# Side-chain changes in a nanobody designed against a 2'-5' RNA ligase

The target was a 2'-5' RNA ligase from Paramecium.

Target sequence: MDQQIKKVFHTALVLVPPKQCIDQIQLLRKQYDKAYERWMPHVNLCFPFADPAQFEQVFQALQNHLKDFPAFQVRLREFNHFQHGKNCVMWLNPESENDGIQKLYQEILKVYPQLDDLNKKSEHGFQPHITIGQFGTNQIEQRKKAFQPQFQEVQFQCQEIHMISRNGQDDPFQIMHTIKFKTENPQAYEYPGQK

Starting nanobody, numbered sequentially rather than by an antibody scheme: QVQLVESGGGLVQAGGSLRLSCAASGFTVSTALVAWYRQAPGKQRELVAAILPDGDTVYADFVKGRFTISRGNAKNTVYLQMNSLSVEDTAVYYCATYPRVGSFLGNIYWGQGTQVTVSS

The predicted pose of the binder on its target:
């Protein structure tokens, strides 16, 4: 019998682009993203996520399951948005080699099926995205037209994902555990939120 | 080829002002993302200010309204007006841009830098 996961909103499981490729993203996020100070740039894989008291157990289970999961390339180039009435969230589409992000999400759900909140949020299911910021619906198309032609496309190998935690609601998230994939060519990346 | 040349640094008394210039060639500054960074001895390079493609501006928290970034499109130059300088502003100031040619990990092009020294 699998131990029940207590879900909390001060932890997450995330895919994080390396420091080496986020400068443009951080300049945009500093201006437009209300979450800039609390969140590093990320793709949510599980949110809410496990209580920190369970982190060692969850880490060992996910690491064991994913140790042979193949690393994959991610490309960031396309802006898109979600509309929520008069407000929009603009995001970058994380394009993954061989559907790597979707496959990764399904492997995580094999270990902890109850961590499926992102699959339930819309009729379209799990939509991986990297939030850039919040805009008025009347501005969203103009803003995309300004940003899209000037954005330098970036690409990185997703070779790991991170379990992150924050102490208080206004505190920045920090990386607590790193779950590593199989790669024949590991890159020496640094990540935002590392101690 | 993309080239950035900073100028306007120097020695200034605390409370004084300087205007830095970043002359660009190989691209047009009018819609480009251009940023100013600084690096003090023994410290990491840190953002000072940026001007975004749509003309919005970004400032580090320590700027506290003292600096203004702007474009001079006729001269293809980005400026940093620095007022109310203090000793803590002493650093080498760099301008940077992000070339659109597909780099693999977010390639940044840096100028050579200009020294700003604030004396008490």
């Amino acid at each position: 019998m699998d131990q029940q996961i207590k879900k909390v909103f001060h932890t997450a499981l995330v895919l994080v682009p390396p420091k080496q490729c986020i400068d443009q993203i951080q300049l945009l996020r500093k201006q437009y993203d209300k979450a800039y100070e609390r969140w590093m740039p990320h793709v949510n894989l599980c949110f809410p996520f496990a209580d920190p008291a369970q982190f060692e157990q969850v880490f060992q289970a996910l690491q064991n399951h994913l140790k042979d999961f193949p690393a994959f390339q991610v490309r960031l180039r396309e802006f898109n948005h979600f509309q929520h009435g008069k407000n929009c969230v603009m995001w970058l589409n994380p394009e993954s080699e061989n559907d790597g992000i979707q496959k990764l999400y399904q492997e995580i759900l094999k270990v902890y099926p109850q961590l499926d909140d992102l699959n339930k949020k819309s009729e379209h299911g799990f939509q991986p995205h990297i939030t850039i910021g919040q805009f008025g619906t009347n501005q969203i198309e103009q803003r995309k037209k300004a940003f899209q032609p000037q954005f330098q496309e970036v690409q990185f190998q997703c070779q790991e994902i991170h379990m992150i935690s924050r102490n208080g609601q206004d505190d920045p998230f920090q990386i607590m555990h790193t779950i590593k994939f199989k790669t024949e060519n590991p890159q020496a990346y640094e990540y935002p939120g590392q101690k | 080829q993309v080239q950035l040349v900073e100028s306007g640094g120097g020695l200034v008394q605390a409370g004084g002002s300087l205007r830095l210039s970043c002359a660009a060639s190989g691209f047009t500054v009018s819609t480009a993302l251009v940023a100013w960074y600084r690096q003090a001895p023994g410290k990491q390079r840190e953002l000072v200010a940026a001007i975004l493609p749509d003309g919005d501006t970004v400032y580090a928290d320590f700027v506290k309204g003292r600096f203004t970034i702007s474009r001079g499109n006729a001269k293809n130059t980005v400026y940093l007006q620095m007022n109310s300088l203090s000793v803590e502003d002493t650093a080498v100031y760099y301008c940077a841009t992000y070339p659109r040619v597909g780099s693999f990990l977010g390639n940044i092009y840096w100028g050579q830098g200009t020294q700003v020294t604030v004396s008490s």

Nothing here was measured; all structures and outcomes were computed predictions.

## The CDR2 and CDR3 contacts

The first mutant combined p.Pro53Glu and p.Tyr98Phe on the starting design, which served as the template, meaning the best design so far. Binder Pro53 in CDR2 had rested against target Gln150, and Tyr98 in CDR3 against the target's helical residues Asp23, Gln24 and Leu27. Compared with the template, the pair was predicted to reduce affinity greatly. No reliable binding pose emerged, so new contacts could not be assigned. Either the exchange of a rigid ring for a charged chain or the loss of the tyrosine hydroxyl could have been responsible.

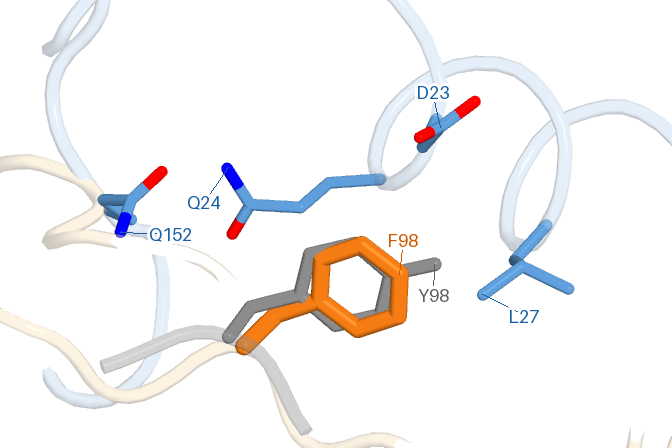
The p.Tyr98Phe site is overlaid on the template's pose, with the old side chain gray, the new one orange, and target Asp23, Gln24, Leu27 and Gln152 blue. Throughout, dashed lines are the polar contacts of just the one model drawn; the text goes by what most predictions agree on, which may be fewer bonds.

The mutation p.Pro99Val changed a CDR3 residue that made a backbone hydrogen bond to target Gln152. For this mutant, predicted affinity fell far below the template's. Its placement on the target was uncertain. Proline restricts backbone rotation, so it may have held the loop in the shape that presented this bond.

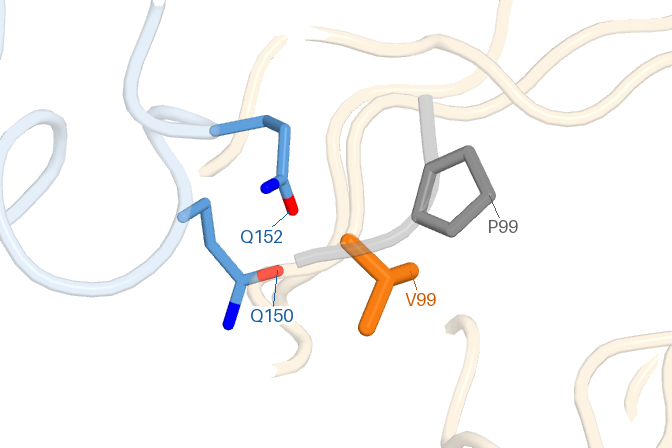
The p.Pro99Val site is shown with target Gln150 and Gln152.

Two CDR2 mutations, p.Ala50Ser and p.Leu52Val, came together. Binder Ala50 had touched target Leu27, while Leu52 lay against target Leu28, Gln31 and Tyr32. Modelled binding deteriorated sharply, and no dependable complex was obtained. A hydroxyl beside a leucine and a shorter hydrophobic side chain could each have spoiled the packing, but their effects were not separated.

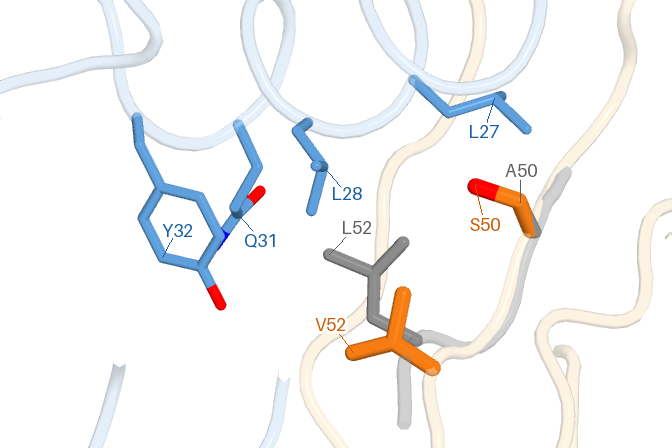
The mutations p.Leu52Val and p.Ala50Ser are overlaid on the template's pose beside target Leu27, Leu28, Gln31 and Tyr32.

The next mutant paired p.Thr31Ser in CDR1 with p.Leu105Val in CDR3. Binder Thr31 had only grazed target Gln150, whereas Leu105 sat against target Gln20 and Cys21. The predicted binding outlook was negative relative to the template. The new contacts were unresolved. Valine may have lacked leucine's reach, although a contribution from the threonine's lost methyl group could not be excluded.

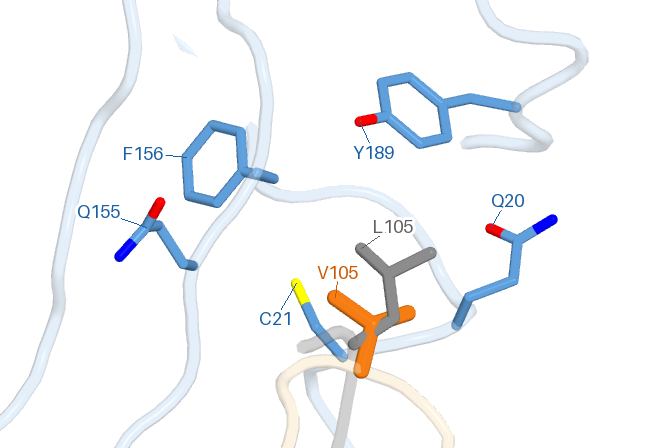
The p.Leu105Val site is overlaid on the template's pose near target Gln20, Cys21, Gln155, Phe156 and Tyr189.

On its own, p.Pro53Asp replaced the CDR2 proline that met target Gln150. The predicted affinity it conferred trailed the template's by a wide margin. Although the bound arrangement was unclear, this mutant showed that a change at position 53 was enough for a large loss. The loop probably depended on proline's rigidity, its compact shape or both.

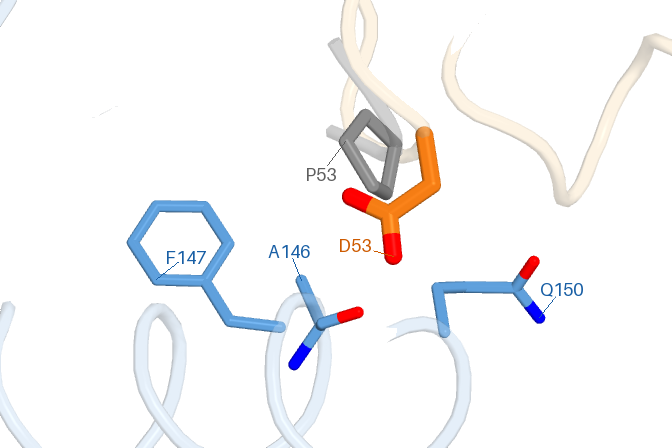
The p.Pro53Asp site is overlaid on the template's pose with target Ala146, Phe147 and Gln150.

The mutation p.Asp56Tyr altered a CDR2 aspartate that leaned on target Tyr32, hydrogen-bonded to it and formed a salt bridge with target Arg143. It was predicted to reduce affinity severely compared with the template. No trustworthy pose was found. Tyrosine could not supply a negative charge to pair with the arginine, and its ring may also have crowded the site.

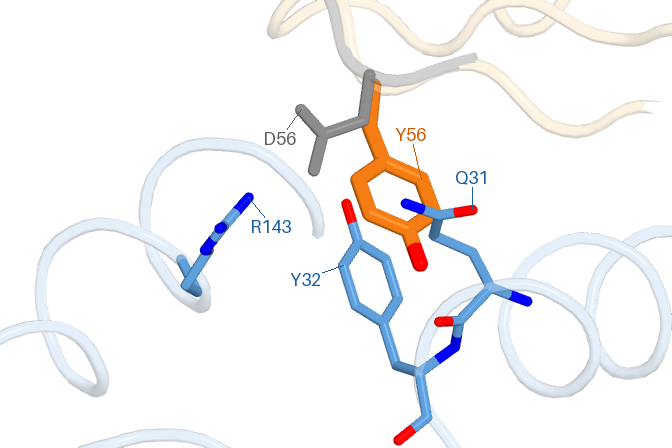
The p.Asp56Tyr site is overlaid on the template's pose with target Gln31, Tyr32 and Arg143.

Also in CDR2, p.Asp54Ser accompanied p.Val58Thr. Binder Asp54 had made a hydrogen bond to target Tyr32, a salt bridge to Arg143 and a packing contact with Phe147; binder Val58 had lain along target Lys30. For this mutant, computed affinity fell steeply, and the interface could not be modelled with confidence. Loss of the charge pair was a plausible cause, though the added polarity at position 58 might also have mattered. The starting design remained the template.

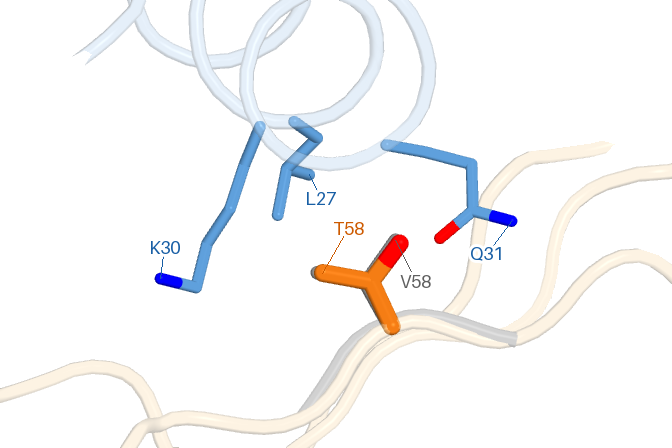
The p.Val58Thr site is overlaid on the template's pose near target Leu27, Lys30 and Gln31.

## CDR3 beside the target strand, and packing around CDR2

The mutations p.Leu105Met and p.Asn107His were made together in CDR3. Binder Leu105 had contacted target Gln20 and Cys21, and Asn107 had formed a backbone hydrogen bond to target Gln152. Predicted binding improved, and both mutations were carried forward in the new template. His107 kept the backbone bond, while Met105 only brushed the target's strand residues Val154 and Gln155. These contacts did not explain the gain. A flexible, unbranched methionine may have fitted more easily, but neither mutation could be credited alone.

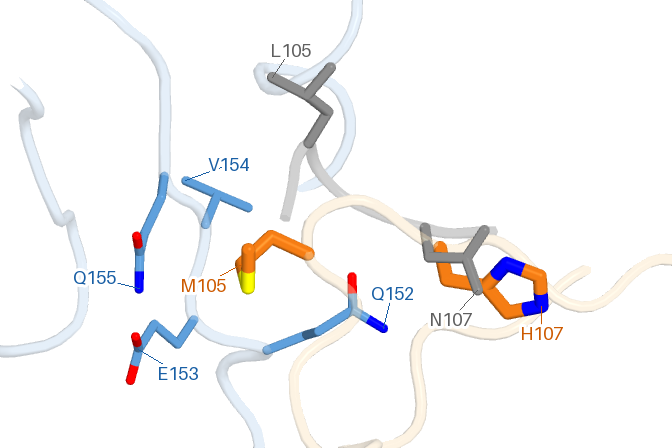
The p.Leu105Met and p.Asn107His sites are shown with target Gln152, Glu153, Val154 and Gln155, with the earlier binder overlaid on the mutant's pose.

On this template, p.Leu52Phe was combined with p.Pro99Ala. Binder Leu52 had nestled against target Leu28, Gln31 and Tyr32, and Pro99 had supplied a backbone hydrogen bond to target Gln152. The computed outlook for binding was strongly negative, with no well-defined pose. Phenylalanine may have been too bulky, or alanine may have loosened CDR3. The second reading agreed with the earlier result for p.Pro99Val, which also removed the proline ring.

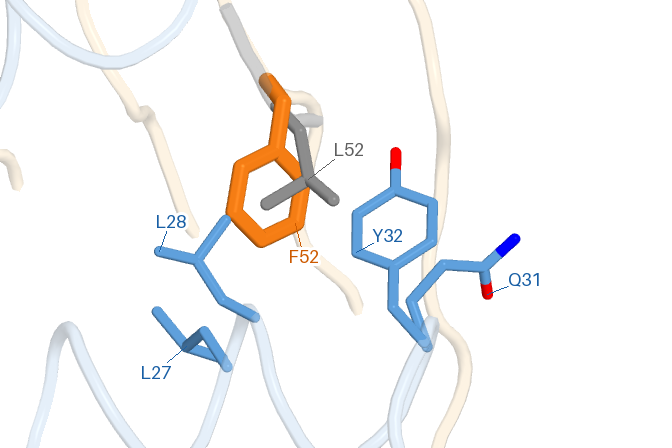
The p.Leu52Phe site is overlaid on the template's pose with target Leu27, Leu28, Gln31 and Tyr32.

The single mutation p.Met105Lys replaced the methionine in light contact with target Val154 and Gln155. Its expected affinity lagged far behind the template's, and the nanobody could not be placed reliably. Lysine, like methionine, is long and unbranched, so the loss suggested that a positive charge was poorly tolerated on this partly nonpolar surface.

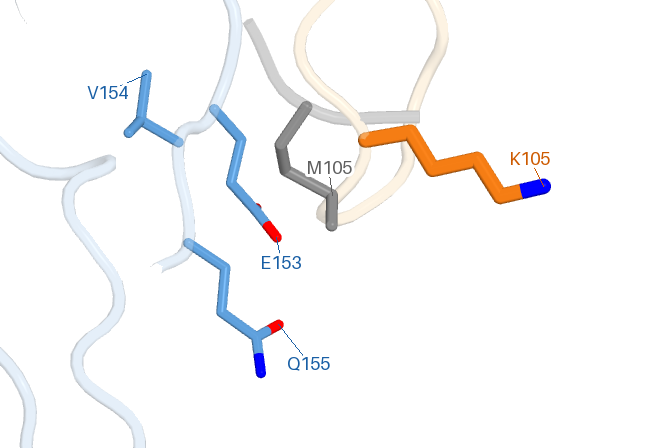
The p.Met105Lys site is shown with target Glu153, Val154 and Gln155.

Another mutant joined p.Ala35Ile in CDR1 to p.Pro53Asn in CDR2. Binder Ala35 had no persistent target contact, while Pro53 in this template lay against target Phe147 and Gln150. The pair was predicted to weaken binding greatly, and it gave no convincing complex. Losing the proline could have sufficed, as with p.Pro53Asp, although the larger isoleucine might also have disturbed the nanobody's own packing.

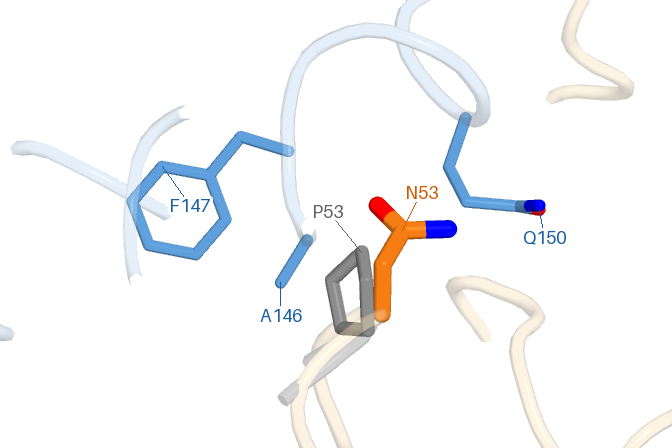
The p.Pro53Asn site is overlaid on the template's pose beside target Ala146, Phe147 and Gln150.

With p.Met105Thr, a short, branched residue replaced the methionine that skimmed target Val154 and Gln155. Predicted affinity fell relative to the template, which therefore kept Met105. Thr105 made no lasting contact with the target. Together with the valine and lysine mutants, this suggested that the position needed both reach and nonpolar character.

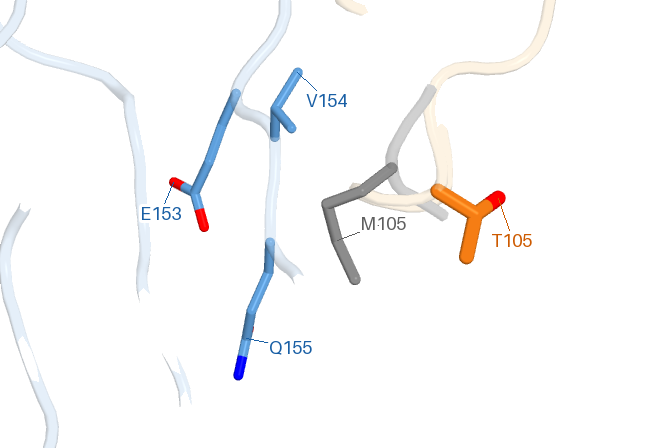
The p.Met105Thr site is shown with target Glu153, Val154 and Gln155.

## CDR1 against the target helices

The mutation p.Leu33Phe changed a CDR1 leucine that rested on target Leu27. Modelled binding improved greatly, and this mutant became the template. Phe33 lay against target Gln24, Leu28 and Gln150, linking helical segments far apart in sequence. Elsewhere, binder Pro53 gained contact with target Ala146, and binder Met105 with target Gln20.

Some interactions disappeared: the hydrogen bond from binder Thr31 to target Gln150, and the packing of binder Leu52 and Tyr98 against target Leu28 and Gln152, respectively. The broad aromatic ring probably filled the space between the helices well enough to outweigh those losses.

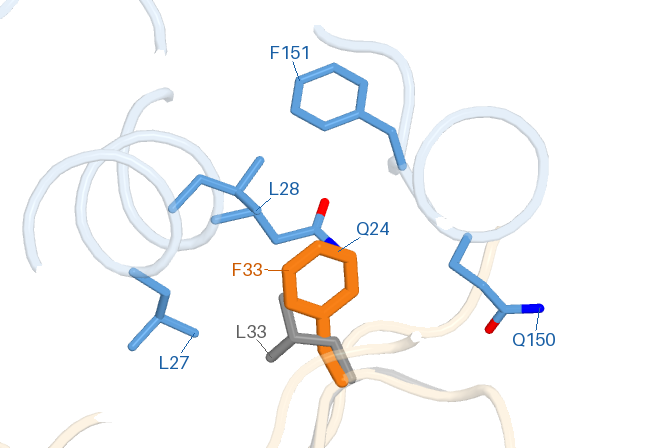
The p.Leu33Phe site is shown with target Gln24, Leu27, Leu28, Gln150 and Phe151.

Next, p.Phe33Met exchanged the ring touching target Gln24, Leu28 and Gln150 for a flexible chain. The predicted binding outlook was markedly negative against the template. Met33 contacted target Gln24, Leu27 and Leu28 but not Gln150. Binder Thr31 regained its hydrogen bond to target Gln150, and binder Arg100 met target Phe151. However, binder Pro53, Asp54 and Met105 lost their respective packing against target Ala146, Phe147 and Gln20. Hydrophobicity alone seemed insufficient here, and the ring's shape may have helped seat the other loops.

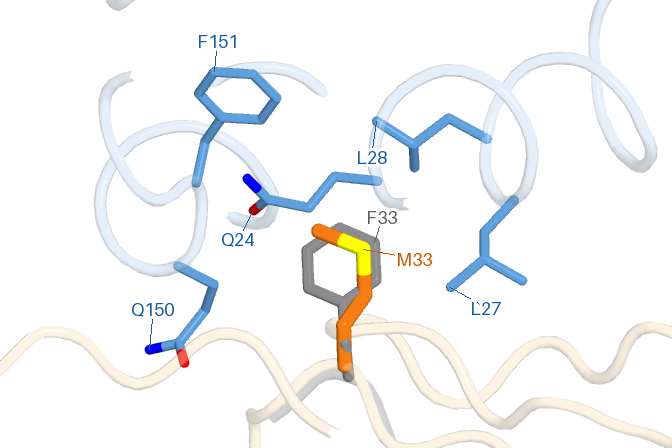
The p.Phe33Met site is shown with target Gln24, Leu27, Leu28, Gln150 and Phe151.

## The helical face and the CDR3 rim

The mutations p.Asp56Asn and p.Gly106Leu were introduced together. Binder Asp56 had touched target Gln31 and Tyr32, with a hydrogen bond to Tyr32 and a salt bridge to Arg143. Gly106 in CDR3 had made only glancing contact with target Gln20, Gln152 and Val154. The pair's computed affinity fell far short of the template's.

Asn56 kept the hydrogen bond but lost the salt bridge and packing, and Leu106 found no stable partner. Binder Pro53 also lost contact with target Ala146 and Phe147. Neutralizing the aspartate was a likely cause, but replacing glycine, which allows unusual backbone angles, could also have distorted CDR3.

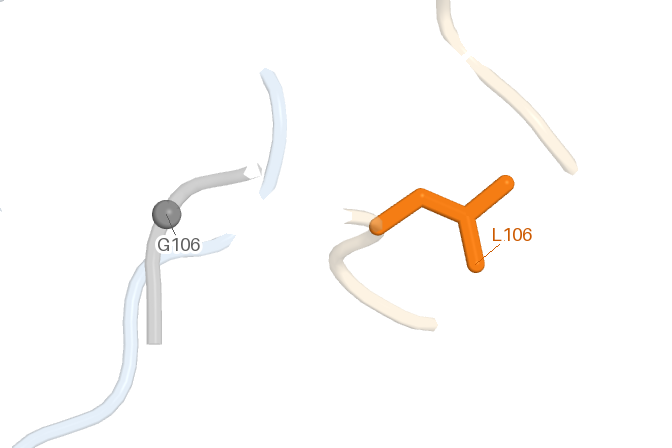
The p.Gly106Leu site is shown with the earlier binder overlaid on the mutant's pose and no target residue near enough to draw.

The mutation p.Phe33Glu put a carboxylate where the ring had met target Gln24, Leu28 and Gln150. Compared with the template, it was predicted to reduce affinity sharply. No credible pose remained to inspect. Glutamate probably gave up the ring's packing and would have had to shed water beside a leucine, a costly step for a charged group.

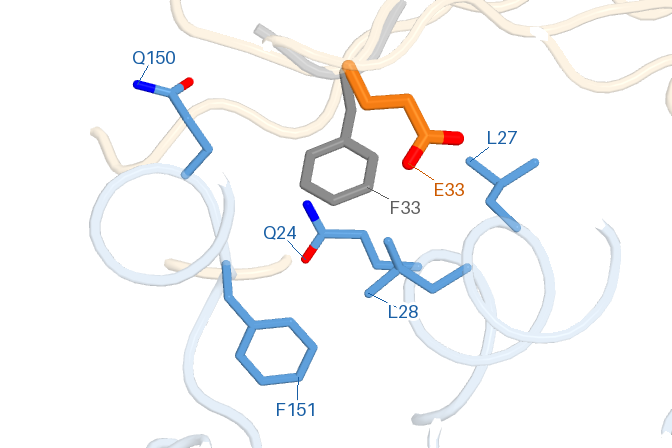
The p.Phe33Glu site is overlaid on the template's pose with target Gln24, Leu27, Leu28, Gln150 and Phe151.

In CDR2, p.Pro53Met replaced the proline now seated against target Ala146, Phe147 and Gln150. For this mutant, predicted affinity dropped far below the template's, and the new contacts were uncertain. A nonpolar replacement had now fared poorly, as had the mutants carrying acidic or amide side chains here. This pointed to proline's particular geometry as the likely requirement.

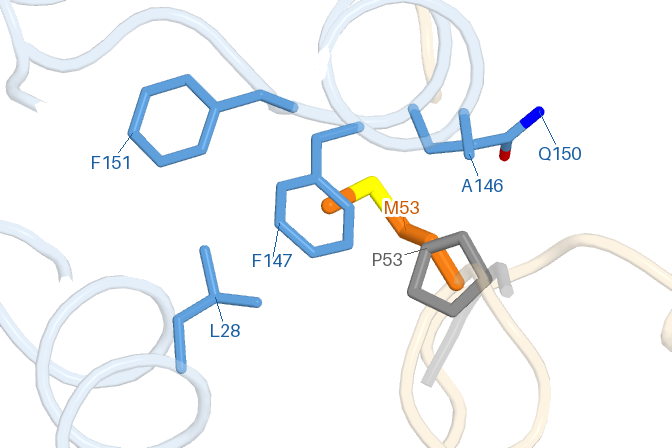
The p.Pro53Met site is shown with target Leu28, Ala146, Phe147, Gln150 and Phe151.

The mutation p.Ser103Asp changed a CDR3 serine that only just reached target Glu153. Modelled binding deteriorated greatly, so the template was retained. Asp103 had no consistent target contact. Binder Thr31 gained packing and a hydrogen bond with target Gln150, and binder Leu52 met target Leu27, but binder Pro53 and Met105 lost target Ala146 and Gln20, respectively. Repulsion between the new aspartate and target Glu153 may have shifted the loop and, with it, the wider interface.

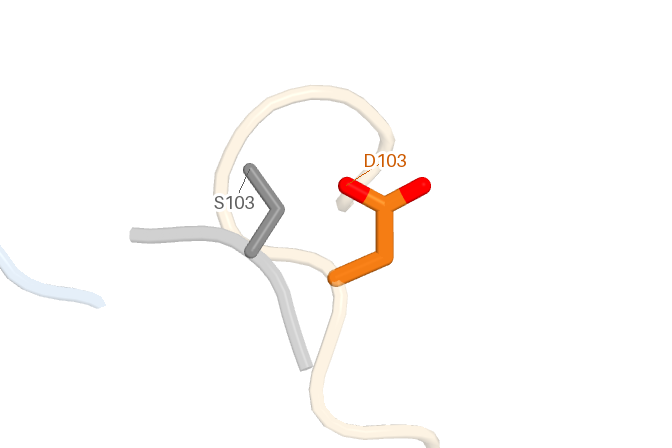
The p.Ser103Asp site is shown, with no target residue close enough to draw.

## The interface as a whole

The best design carried p.Leu33Phe, p.Leu105Met and p.Asn107His. It was predicted to bind far better than the starting nanobody, and its interface was modelled with confidence.

Final sequence: QVQLVESGGGLVQAGGSLRLSCAASGFTVSTAFVAWYRQAPGKQRELVAAILPDGDTVYADFVKGRFTISRGNAKNTVYLQMNSLSVEDTAVYYCATYPRVGSFMGHIYWGQGTQVTVSS

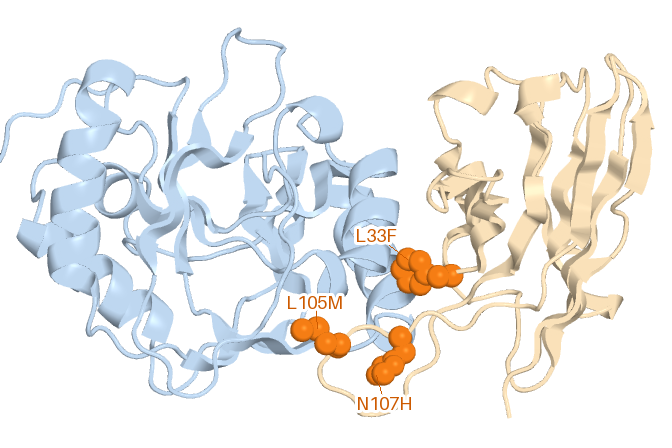
The whole final complex is shown with the target pale blue, the binder pale orange, and the side chains from p.Leu33Phe, p.Leu105Met and p.Asn107His as orange spheres.

The predictions favored an aromatic ring at binder position 33, where phenylalanine spanned target Gln24, Leu28 and Gln150 and outperformed leucine, methionine and glutamate. It was the only gain traced to a single mutation. Around it, binder Leu47, Ala50, Leu52, Val58, Tyr98 and Ile108 covered the target's helical stretch from Asp23 to Tyr32 with largely nonpolar side chains, although none was varied alone.

In CDR2, the predictions favored proline at position 53 and aspartates at 54 and 56, both paired with target Tyr32 and Arg143. The evidence was firmer for Asp56, since Asp54 changed only in a double mutant. In CDR3, they favored Pro99 and the combination of Met105 with His107. Binder Pro99 and His107 made backbone hydrogen bonds to target Gln152, and binder Phe104 made one to target Gln155. Position 105 suited a long, uncharged side chain, which in the final model lay against target Gln20, Cys21 and Tyr189.

The changes to avoid, by these predictions, were replacing either of those prolines, removing the negative charges facing target Arg143, putting a short or positively charged residue at binder position 105, and adding an acid at binder position 33 or 103.